# Reshaping a minibinder against an SRPBCC domain-containing protein

The target was an SRPBCC domain-containing protein from Alphaproteobacteria, or possibly one domain of it, and the binder was a 63-residue miniprotein.

Target sequence: MPANPNATSSGYILDRPANTIRFERDFDGSPDQSFQAWTRPEHVTQWWDATGKPLLRCDIDLRVGGKFAFVAQDHPEMPFAGVYREIVPGERLIFDAIGAIGRVTWEKRGPGTHMVVEIACASAEQMEQFVQAGVHAGTSTTLDNLVRHLGKNEAALSA

Starting binder: SIRNRIFRLRLEKNDGEVETFPLRPTYESLFILILLWAESKDLTEESKKSIDDMFNFFIKELQ

The two are predicted to dock like this:
Amino acid sequence: MPANPNATSSGYILDRPANTIRFERDFDGSPDQSFQAWTRPEHVTQWWDATGKPLLRCDIDLRVGGKFAFVAQDHPEMPFAGVYREIVPGERLIFDAIGAIGRVTWEKRGPGTHMVVEIACASAEQMEQFVQAGVHAGTSTTLDNLVRHLGKNEAALSA
Amino acid sequence: SIRNRIFRLRLEKNDGEVETFPLRPTYESLFILILLWAESKDLTEESKKSIDDMFNFFIKELQ
């Protein structure tokens, strides 16, 4: 577990008063490129798994109330599944999963983008369970994978 | 060592179906237990307790 509370050296912030784990990333691509990488199965399958393996299956019904399911190769019986709550292309993506709320926002910053990802836990207890399980560290790794994916796939995402 | 041991989590649904999950005390297994808990509404109360007990046990082993 990271030993640096309230610092961004590990790429996350634990905001316990808000029951929220927050991640911030800056990258050279556009908000729309990152939105496509979050919502197109051919992209999500490449970056989502913290181990770097492609997903075995990636189902996305991209609409408010639509369901998604991501199946990792290492635990194919246990999908990461949820429901989209809000979809604003290039600005905001909000979804329910694993009893928490995932929130992604993008803001254009010069030639690049500032992305904020939040895991809003339902309670302090849930947040502590997520931290104990290393969800913050795993998510930090998956977001590093995403930034790498965006850099390598700029042409495809621009189409 | 205990961290290399496989612990079998037996989960029974309210309709009598049973599934067994082999888990080692790892951070990946803690996340799997969180996923199982999130989908546990159709499990017996004993099975829900087993998920919680195993989560707490693995936390102690990983500290």
């Amino acid at each position: 577990m990271p030993a640096n509370p309230n610092a961004t050296s590990s790429g996350y912030i634990l905001d316990r008063p808000a029951n929220t784990i927050r991640f911030e990333r800056d990258f050279d691509g556009s908000p729309d490129q990152s939105f496509q990488a979050w919502t197109r199965p051919e992209h999500v399958t490449q970056w989502w798994d913290a181990t770097g393996k492609p997903l075995l299956r990636c189902d996305i019904d991209l609409r408010v109330g639509g369901k998604f399911a991501f199946v990792a190769q290492d635990h194919p019986e246990m999908p990461f599944a949820g429901v989209y709550r809000e979809i604003v292309p290039g600005e905001r993506l909000i979804f329910d999963a694993i009893g928490a709320i995932g929130r992604v926002t993008w803001e254009k910053r010069g030639p690049g983008t500032h992305m904020v990802v939040e895991i809003a836990c339902a309670s302090a207890e849930q947040m502590e369970q997520f931290v104990q399980a290393g969800v913050h560290a795993g998510t930090s790794t998956t977001l590093d994978n995403l930034v790498r994916h965006l850099g390598k796939n700029e042409a495809a995402l621009s189409a | 060592s205990i961290r290399n041991r496989i612990f079998r989590l037996r989960l029974e649904k309210n309709d009598g179906e049973v599934e067994t999950f082999p888990l080692r005390p790892t951070y990946e297994s803690l996340f799997i237990l969180i996923l199982l808990w999130a989908e546990s509404k159709d499990l017996t109360e004993e099975s829900k307790k087993s998920i919680d007990d195993m989560f707490n046990f693995f936390i102690k082993e990983l500290q």

The target site comprised the helical residues Q129, F130, Q132, A133 and V135, the strand residue F80, and the loop residues H75, M78, P79, I98 and G99. Much of this surface is nonpolar, with the histidine and glutamines supplying polar side chains.

All structures and effects on binding described here were predicted by computer, and none was measured at the bench. Each candidate was built from and compared with the reference, meaning the best design so far. The first reference was the starting binder, which could not be placed on the target with confidence.

## Candidate 1: F55→T

Mutating F55 to threonine in the binder's second helix was disfavored by the calculation. A large aromatic ring gave way to a small polar side chain less suited to helices, but neither design had a reliable pose to explain the result.

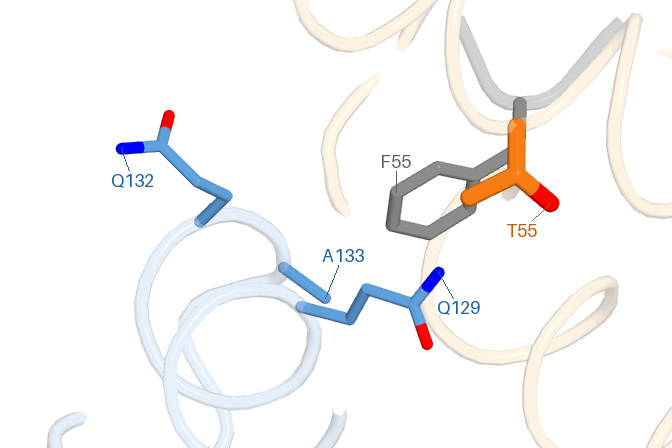
Close-up of F55→T, with the old side chain gray, the new one orange, and target residues Q129, Q132 and A133 blue. The close-ups each come from a single predicted structure, whose polar contacts are dashed; only those that persist from model to model count as bonds in the text.

## Candidate 2: I34→V and M54→A

Combining I34→V in the first helix with M54→A in the second gave a design that ranked lower. Both mutations trimmed nonpolar side chains. The placement stayed uncertain, and their effects could not be separated.

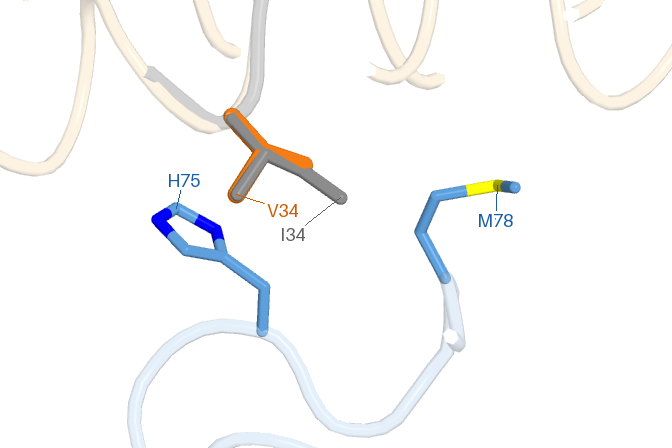
I34→V near target H75 and M78, with the old binder laid onto the new pose.

## Candidate 3: Y27→F and F55→T

The pair Y27→F and F55→T underperformed in silico. Again no dependable pose emerged. Since F55→T had already ranked lower alone, this said little about removing the hydroxyl from Y27 in the first helix.

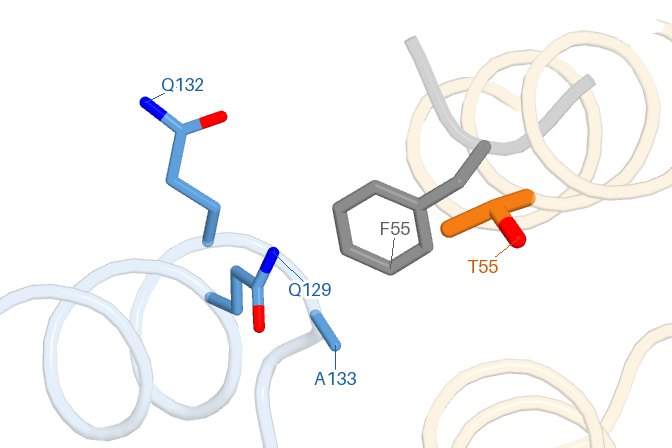
F55→T beside target Q129, Q132 and A133.

## Candidate 4: I34→F

With I34→F, the design was expected to be a weaker binder. Putting a bulky, rigid ring on the first helix left the binding geometry unresolved, so no particular contact could be blamed.

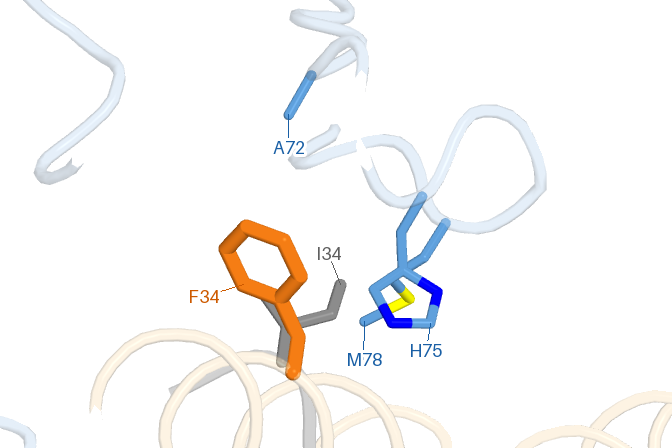
I34→F near target A72, H75 and M78, with the old binder superposed on the new pose.

## Candidate 5: L30→E

The mutation L30→E in the first helix ranked below the reference. A negative charge is costly to bury against a nonpolar surface, although without a trustworthy pose that explanation remained a guess.

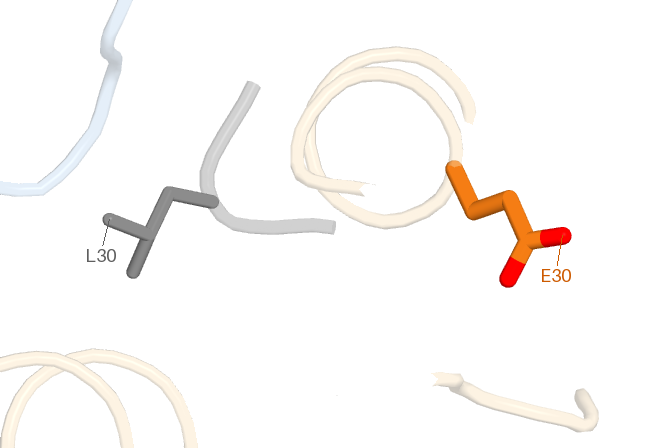
L30→E with the old binder laid onto the new pose and no target residue close enough to draw.

## Candidate 6: E28→F and F55→D

The calculation disfavored E28→F together with F55→D. The first helix traded an acid for an aromatic ring, and the second did the reverse. Neither design was placed well enough for contacts to explain the outcome.

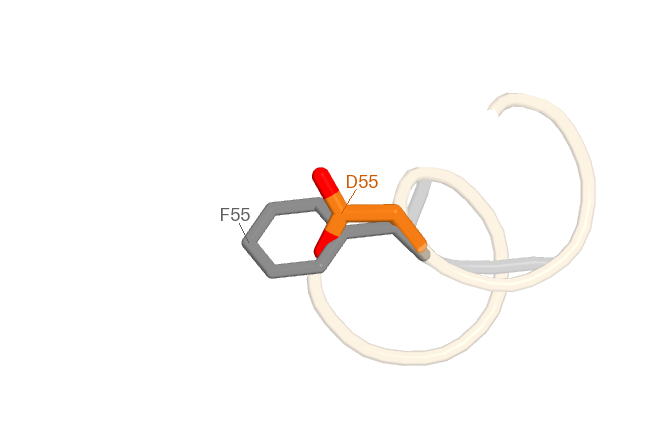
F55→D with the old binder superposed on the new pose and no target residue within drawing range.

## Candidate 7: I59→V

The mutation I59→V, late in the second helix, outperformed the reference in silico. The binder now adopted a credible pose, with V59 resting against target Q132. Valine keeps isoleucine's branched, nonpolar character with one carbon fewer, which may have let the helix settle more comfortably, though no earlier contacts were available for comparison. V59 was carried forward in the new reference.

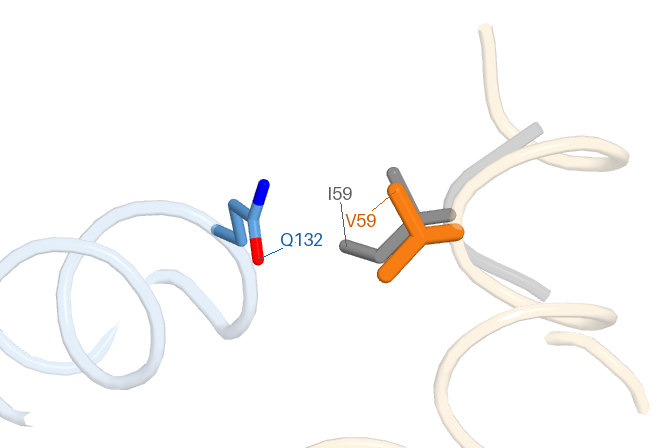
I59→V next to target Q132.

## Candidate 8: A38→V

Introducing A38→V in the first helix lowered the ranking. Binder A38 had nestled against target I98, and with valine the pose became uncertain again. The spot probably had room for a methyl group but not for a branched side chain, so alanine stayed.

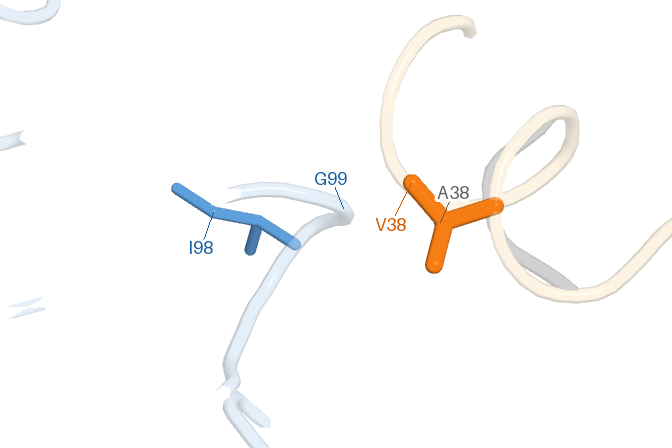
A38→V beside target I98 and G99.

## Candidate 9: I34→L

The mutation I34→L was strongly favored by the calculation. Isoleucine had touched target F130, whereas leucine reached both F130 and A133. Binder Y27 also gained contact with A133.

These side chains are isomers, so the gain pointed to shape rather than size. Leucine branches farther from the backbone and suits helices better, and either property could have improved the fit against the target helix. L34 joined V59 in the reference.

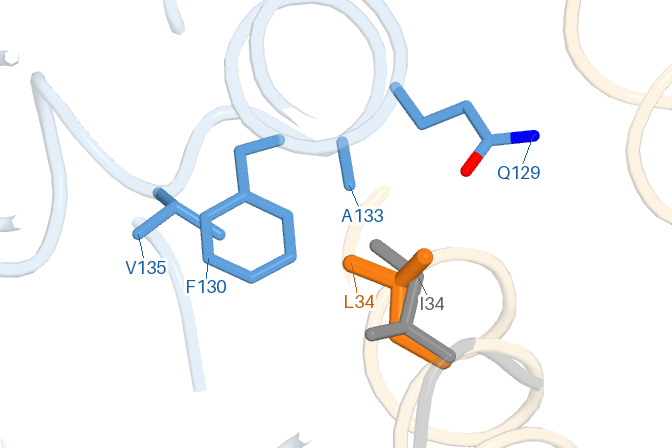
I34→L among target Q129, F130, A133 and V135.

## Candidate 10: L30→K

With L30→K, the design was expected to be a much weaker binder. L30 had covered target A133, and the lysine variant had no reliable placement. An alanine side chain offers nothing to offset a charge, and since glutamate had also ranked lower, position 30 appeared to need a nonpolar residue.

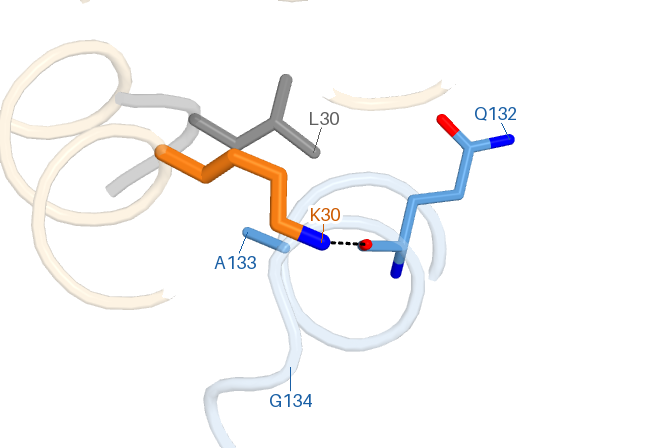
L30→K near target Q132, A133 and G134.

## Candidate 11: Y27→F

On its own, Y27→F ranked far lower. Tyrosine had leaned on target P5 and A133, while phenylalanine only grazed Q132, A133 and G134. Binder L34 also lost its contact with A133. The hydroxyl may have helped seat the ring, but it had made no evident hydrogen bond to the target, so the size of the drop was only partly explained.

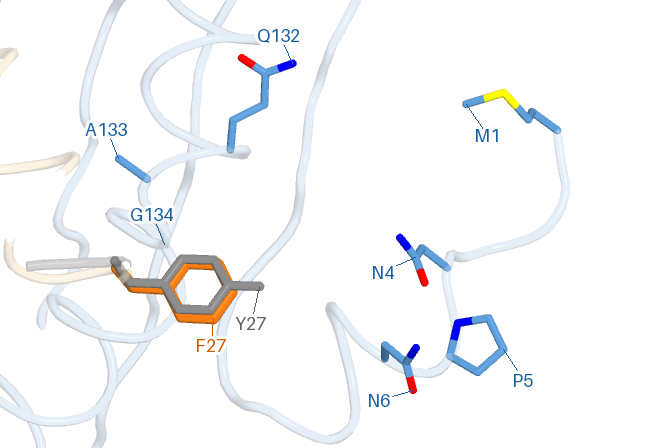
Y27→F with target P5, Q132, A133 and G134 among the surrounding residues.

## Candidate 12: F21→L and F55→Q

The combination of F21→L and F55→Q underperformed by a wide margin in silico. F21, on the binder's second strand, had met target M78, and F55 had lain across target Q129, Q132 and A133. Without these rings, confidence in the pose was lost. Reduced nonpolar coverage was a plausible cause, but it could not be assigned to either mutation.

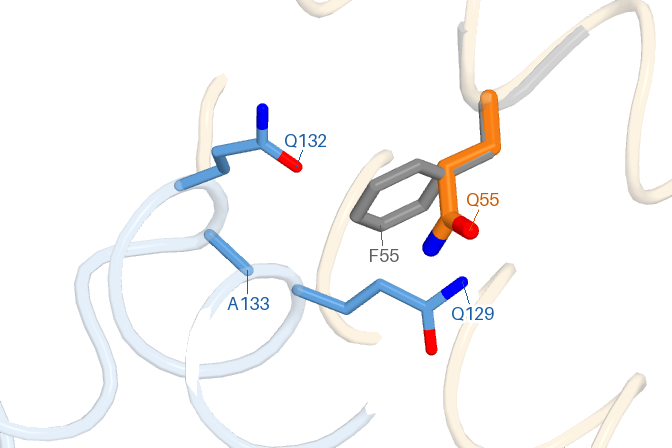
F55→Q near target Q129, Q132 and A133, with the variant laid onto the earlier pose.

## Candidate 13: L34→W

The calculation strongly disfavored L34→W. Leucine had fitted against target F130 and A133, whereas tryptophan left no convincing pose. Taken with the earlier phenylalanine result, this suggested a space too confined for an aromatic side chain, however hydrophobic.

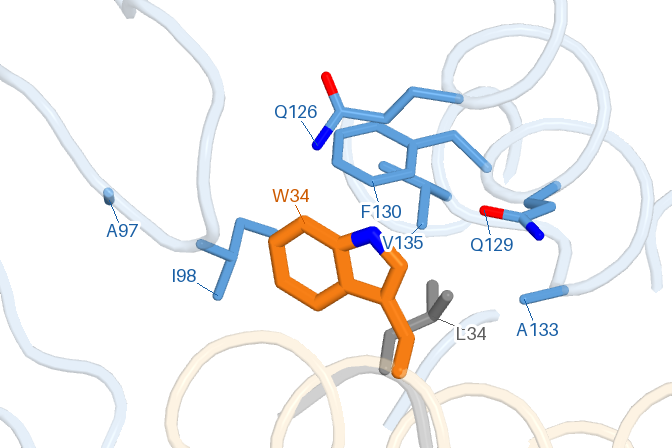
L34→W amid target I98, Q129, F130, A133 and V135, with the variant superposed on the earlier pose.

## Candidate 14: E28→T and I32→T

The first-helix pair E28→T and I32→T ranked about level with the reference. T28 still touched target H75 but lacked the glutamate's hydrogen bond to it, and position 32 shifted from H75 to M78. Elsewhere, binder F21 picked up target E77, while binder F31 and L35 reached target I98. Gains may have balanced losses, and neither mutation was kept.

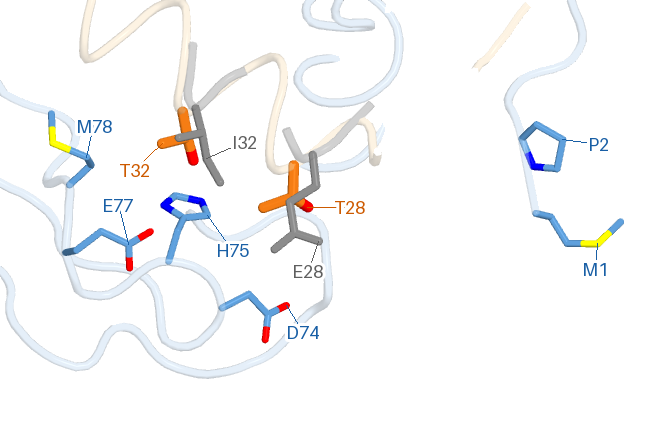
E28→T and I32→T near target D74, H75, E77 and M78.

## Candidate 15: Y27→P and A38→R

Pairing Y27→P with A38→R was predicted to give a far weaker binder. Y27 had contacted target P5 and A133, and A38 had contacted I98, but the variant could not be placed reliably. Proline removed the aromatic ring and constrained the backbone, while arginine brought bulk and charge where even valine had been disfavored. Either might have sufficed.

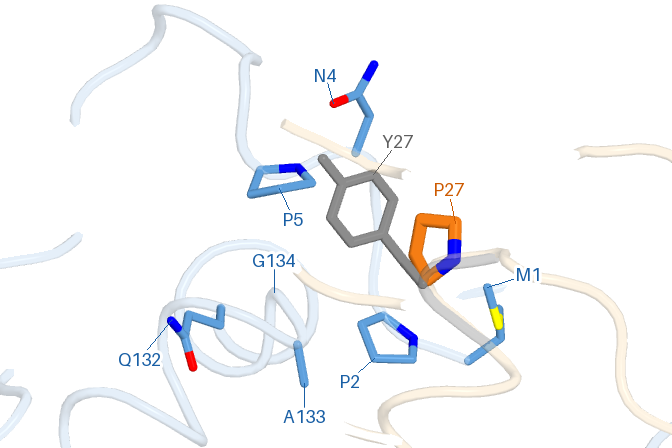
Y27→P near target P5, Q132, A133 and G134, with the variant laid onto the earlier pose.

## Candidate 16: F21→Y and L34→W

The design carrying F21→Y and L34→W ranked far below the reference. The arrangement with F21 against target M78 and L34 against F130 and A133 gave way to an uncertain pose. Because L34→W alone had done much the same, the effect of tyrosine at 21 remained unknown.

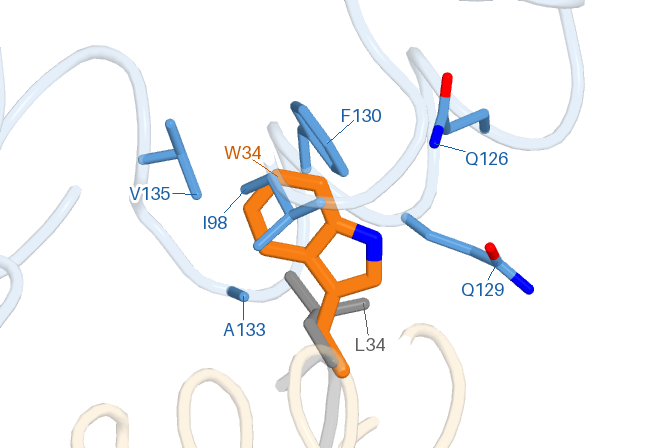
L34→W near target I98, Q129, F130 and A133, with the variant overlaid on the earlier pose.

## Candidate 17: L35→A

The first-helix mutation L35→A greatly underperformed in silico. Leucine had spanned target M78 and F80, while alanine merely brushed I98. Binder F31 gained I98, and L34 exchanged target A133 for Q129. A methyl group was probably too short to fill this part of the site, and the rearrangement did not compensate.

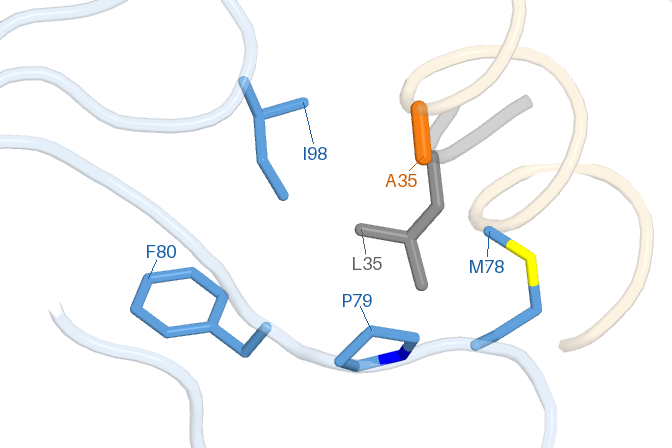
L35→A facing target M78, P79, F80 and I98.

## Candidate 18: Y27→N

The mutation Y27→N was heavily disfavored by the calculation. Asparagine formed a hydrogen bond to the backbone of target Q132, and binder L34 gained Q129, but tyrosine's packing against P5 and A133 disappeared. The new bond apparently could not replace that packing. As phenylalanine had also fallen short, the ring and its hydroxyl seemed to matter together.

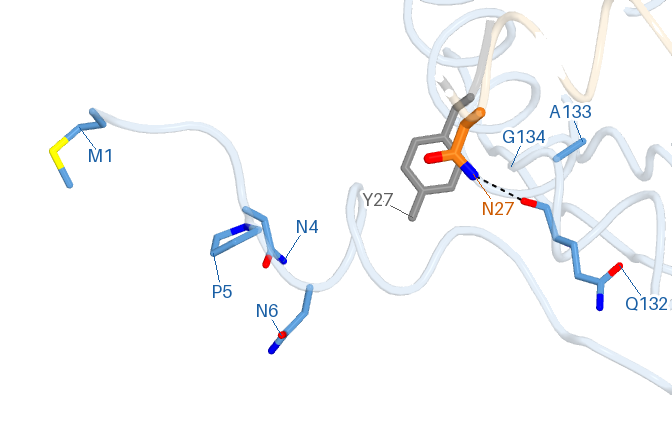
Y27→N with target P5, Q132, A133 and G134 nearby.

## Candidate 19: L35→Q and W37→T

Together, L35→Q and W37→T in the first helix ranked higher than the reference. Q35 retained contact with target M78, exchanged F80 for I98, and formed a hydrogen bond to the backbone of P79. Binder F31 also gained I98, and L34 gained Q129. Position 37 made no consistent target contact before or after.

Unlike alanine, glutamine is long enough to pack here, and its amide can pair with the exposed backbone of a loop. That offered a plausible explanation, but W37→T could have acted through the binder's own fold, and neither mutation was tested alone. Both were kept.

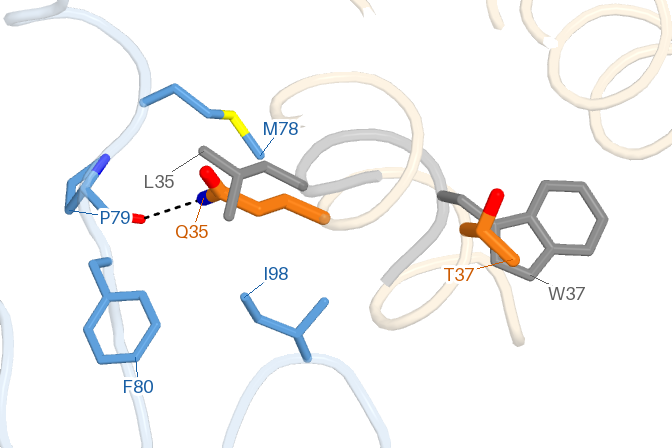
L35→Q and W37→T shown with target M78, P79, F80 and I98.

## The resulting design

The best design overall was candidate 19, which carried I34→L, L35→Q, W37→T and I59→V. It ranked far above the starting binder, and its interface was predicted with confidence.

Final binder: SIRNRIFRLRLEKNDGEVETFPLRPTYESLFILLQLTAESKDLTEESKKSIDDMFNFFVKELQ

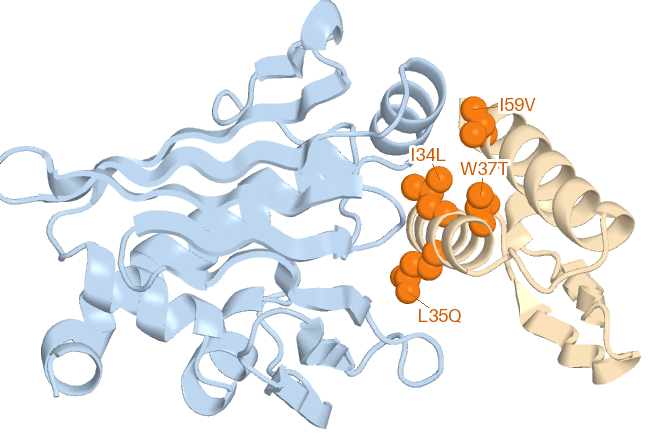
The whole final complex, with the target pale blue, the binder pale orange, and side chains that differ from the start as orange spheres.

## What the predictions favored at this site

The predictions favored a mostly nonpolar face on the binder's first helix. Y27, L30 and L34 converged on target A133, with L34 also reaching Q129 and F130. The preferred side chains were tyrosine at 27, a nonpolar one at 30 and leucine at 34. F31, never varied, lay against target F80, I98 and V135, and a small alanine at 38 suited the approach to I98.

Toward target H75 and M78, binder E28, I32 and L36 supplied further packing, and threonines were tolerated as a pair at 28 and 32. Position 35 appeared to need reach, and the best design had a glutamine there bonded to the P79 backbone, accompanied by T37. On the second helix, the calculation favored aromatic F55 across target Q129, Q132 and A133, with compact V59 beside Q132.

The changes to avoid, as predicted, were charge at 30, aromatic bulk at 34, a larger residue at 38, truncation at 35, and replacement of Y27 or F55. A new hydrogen bond looked useful only where the side chain making it also packed against the target.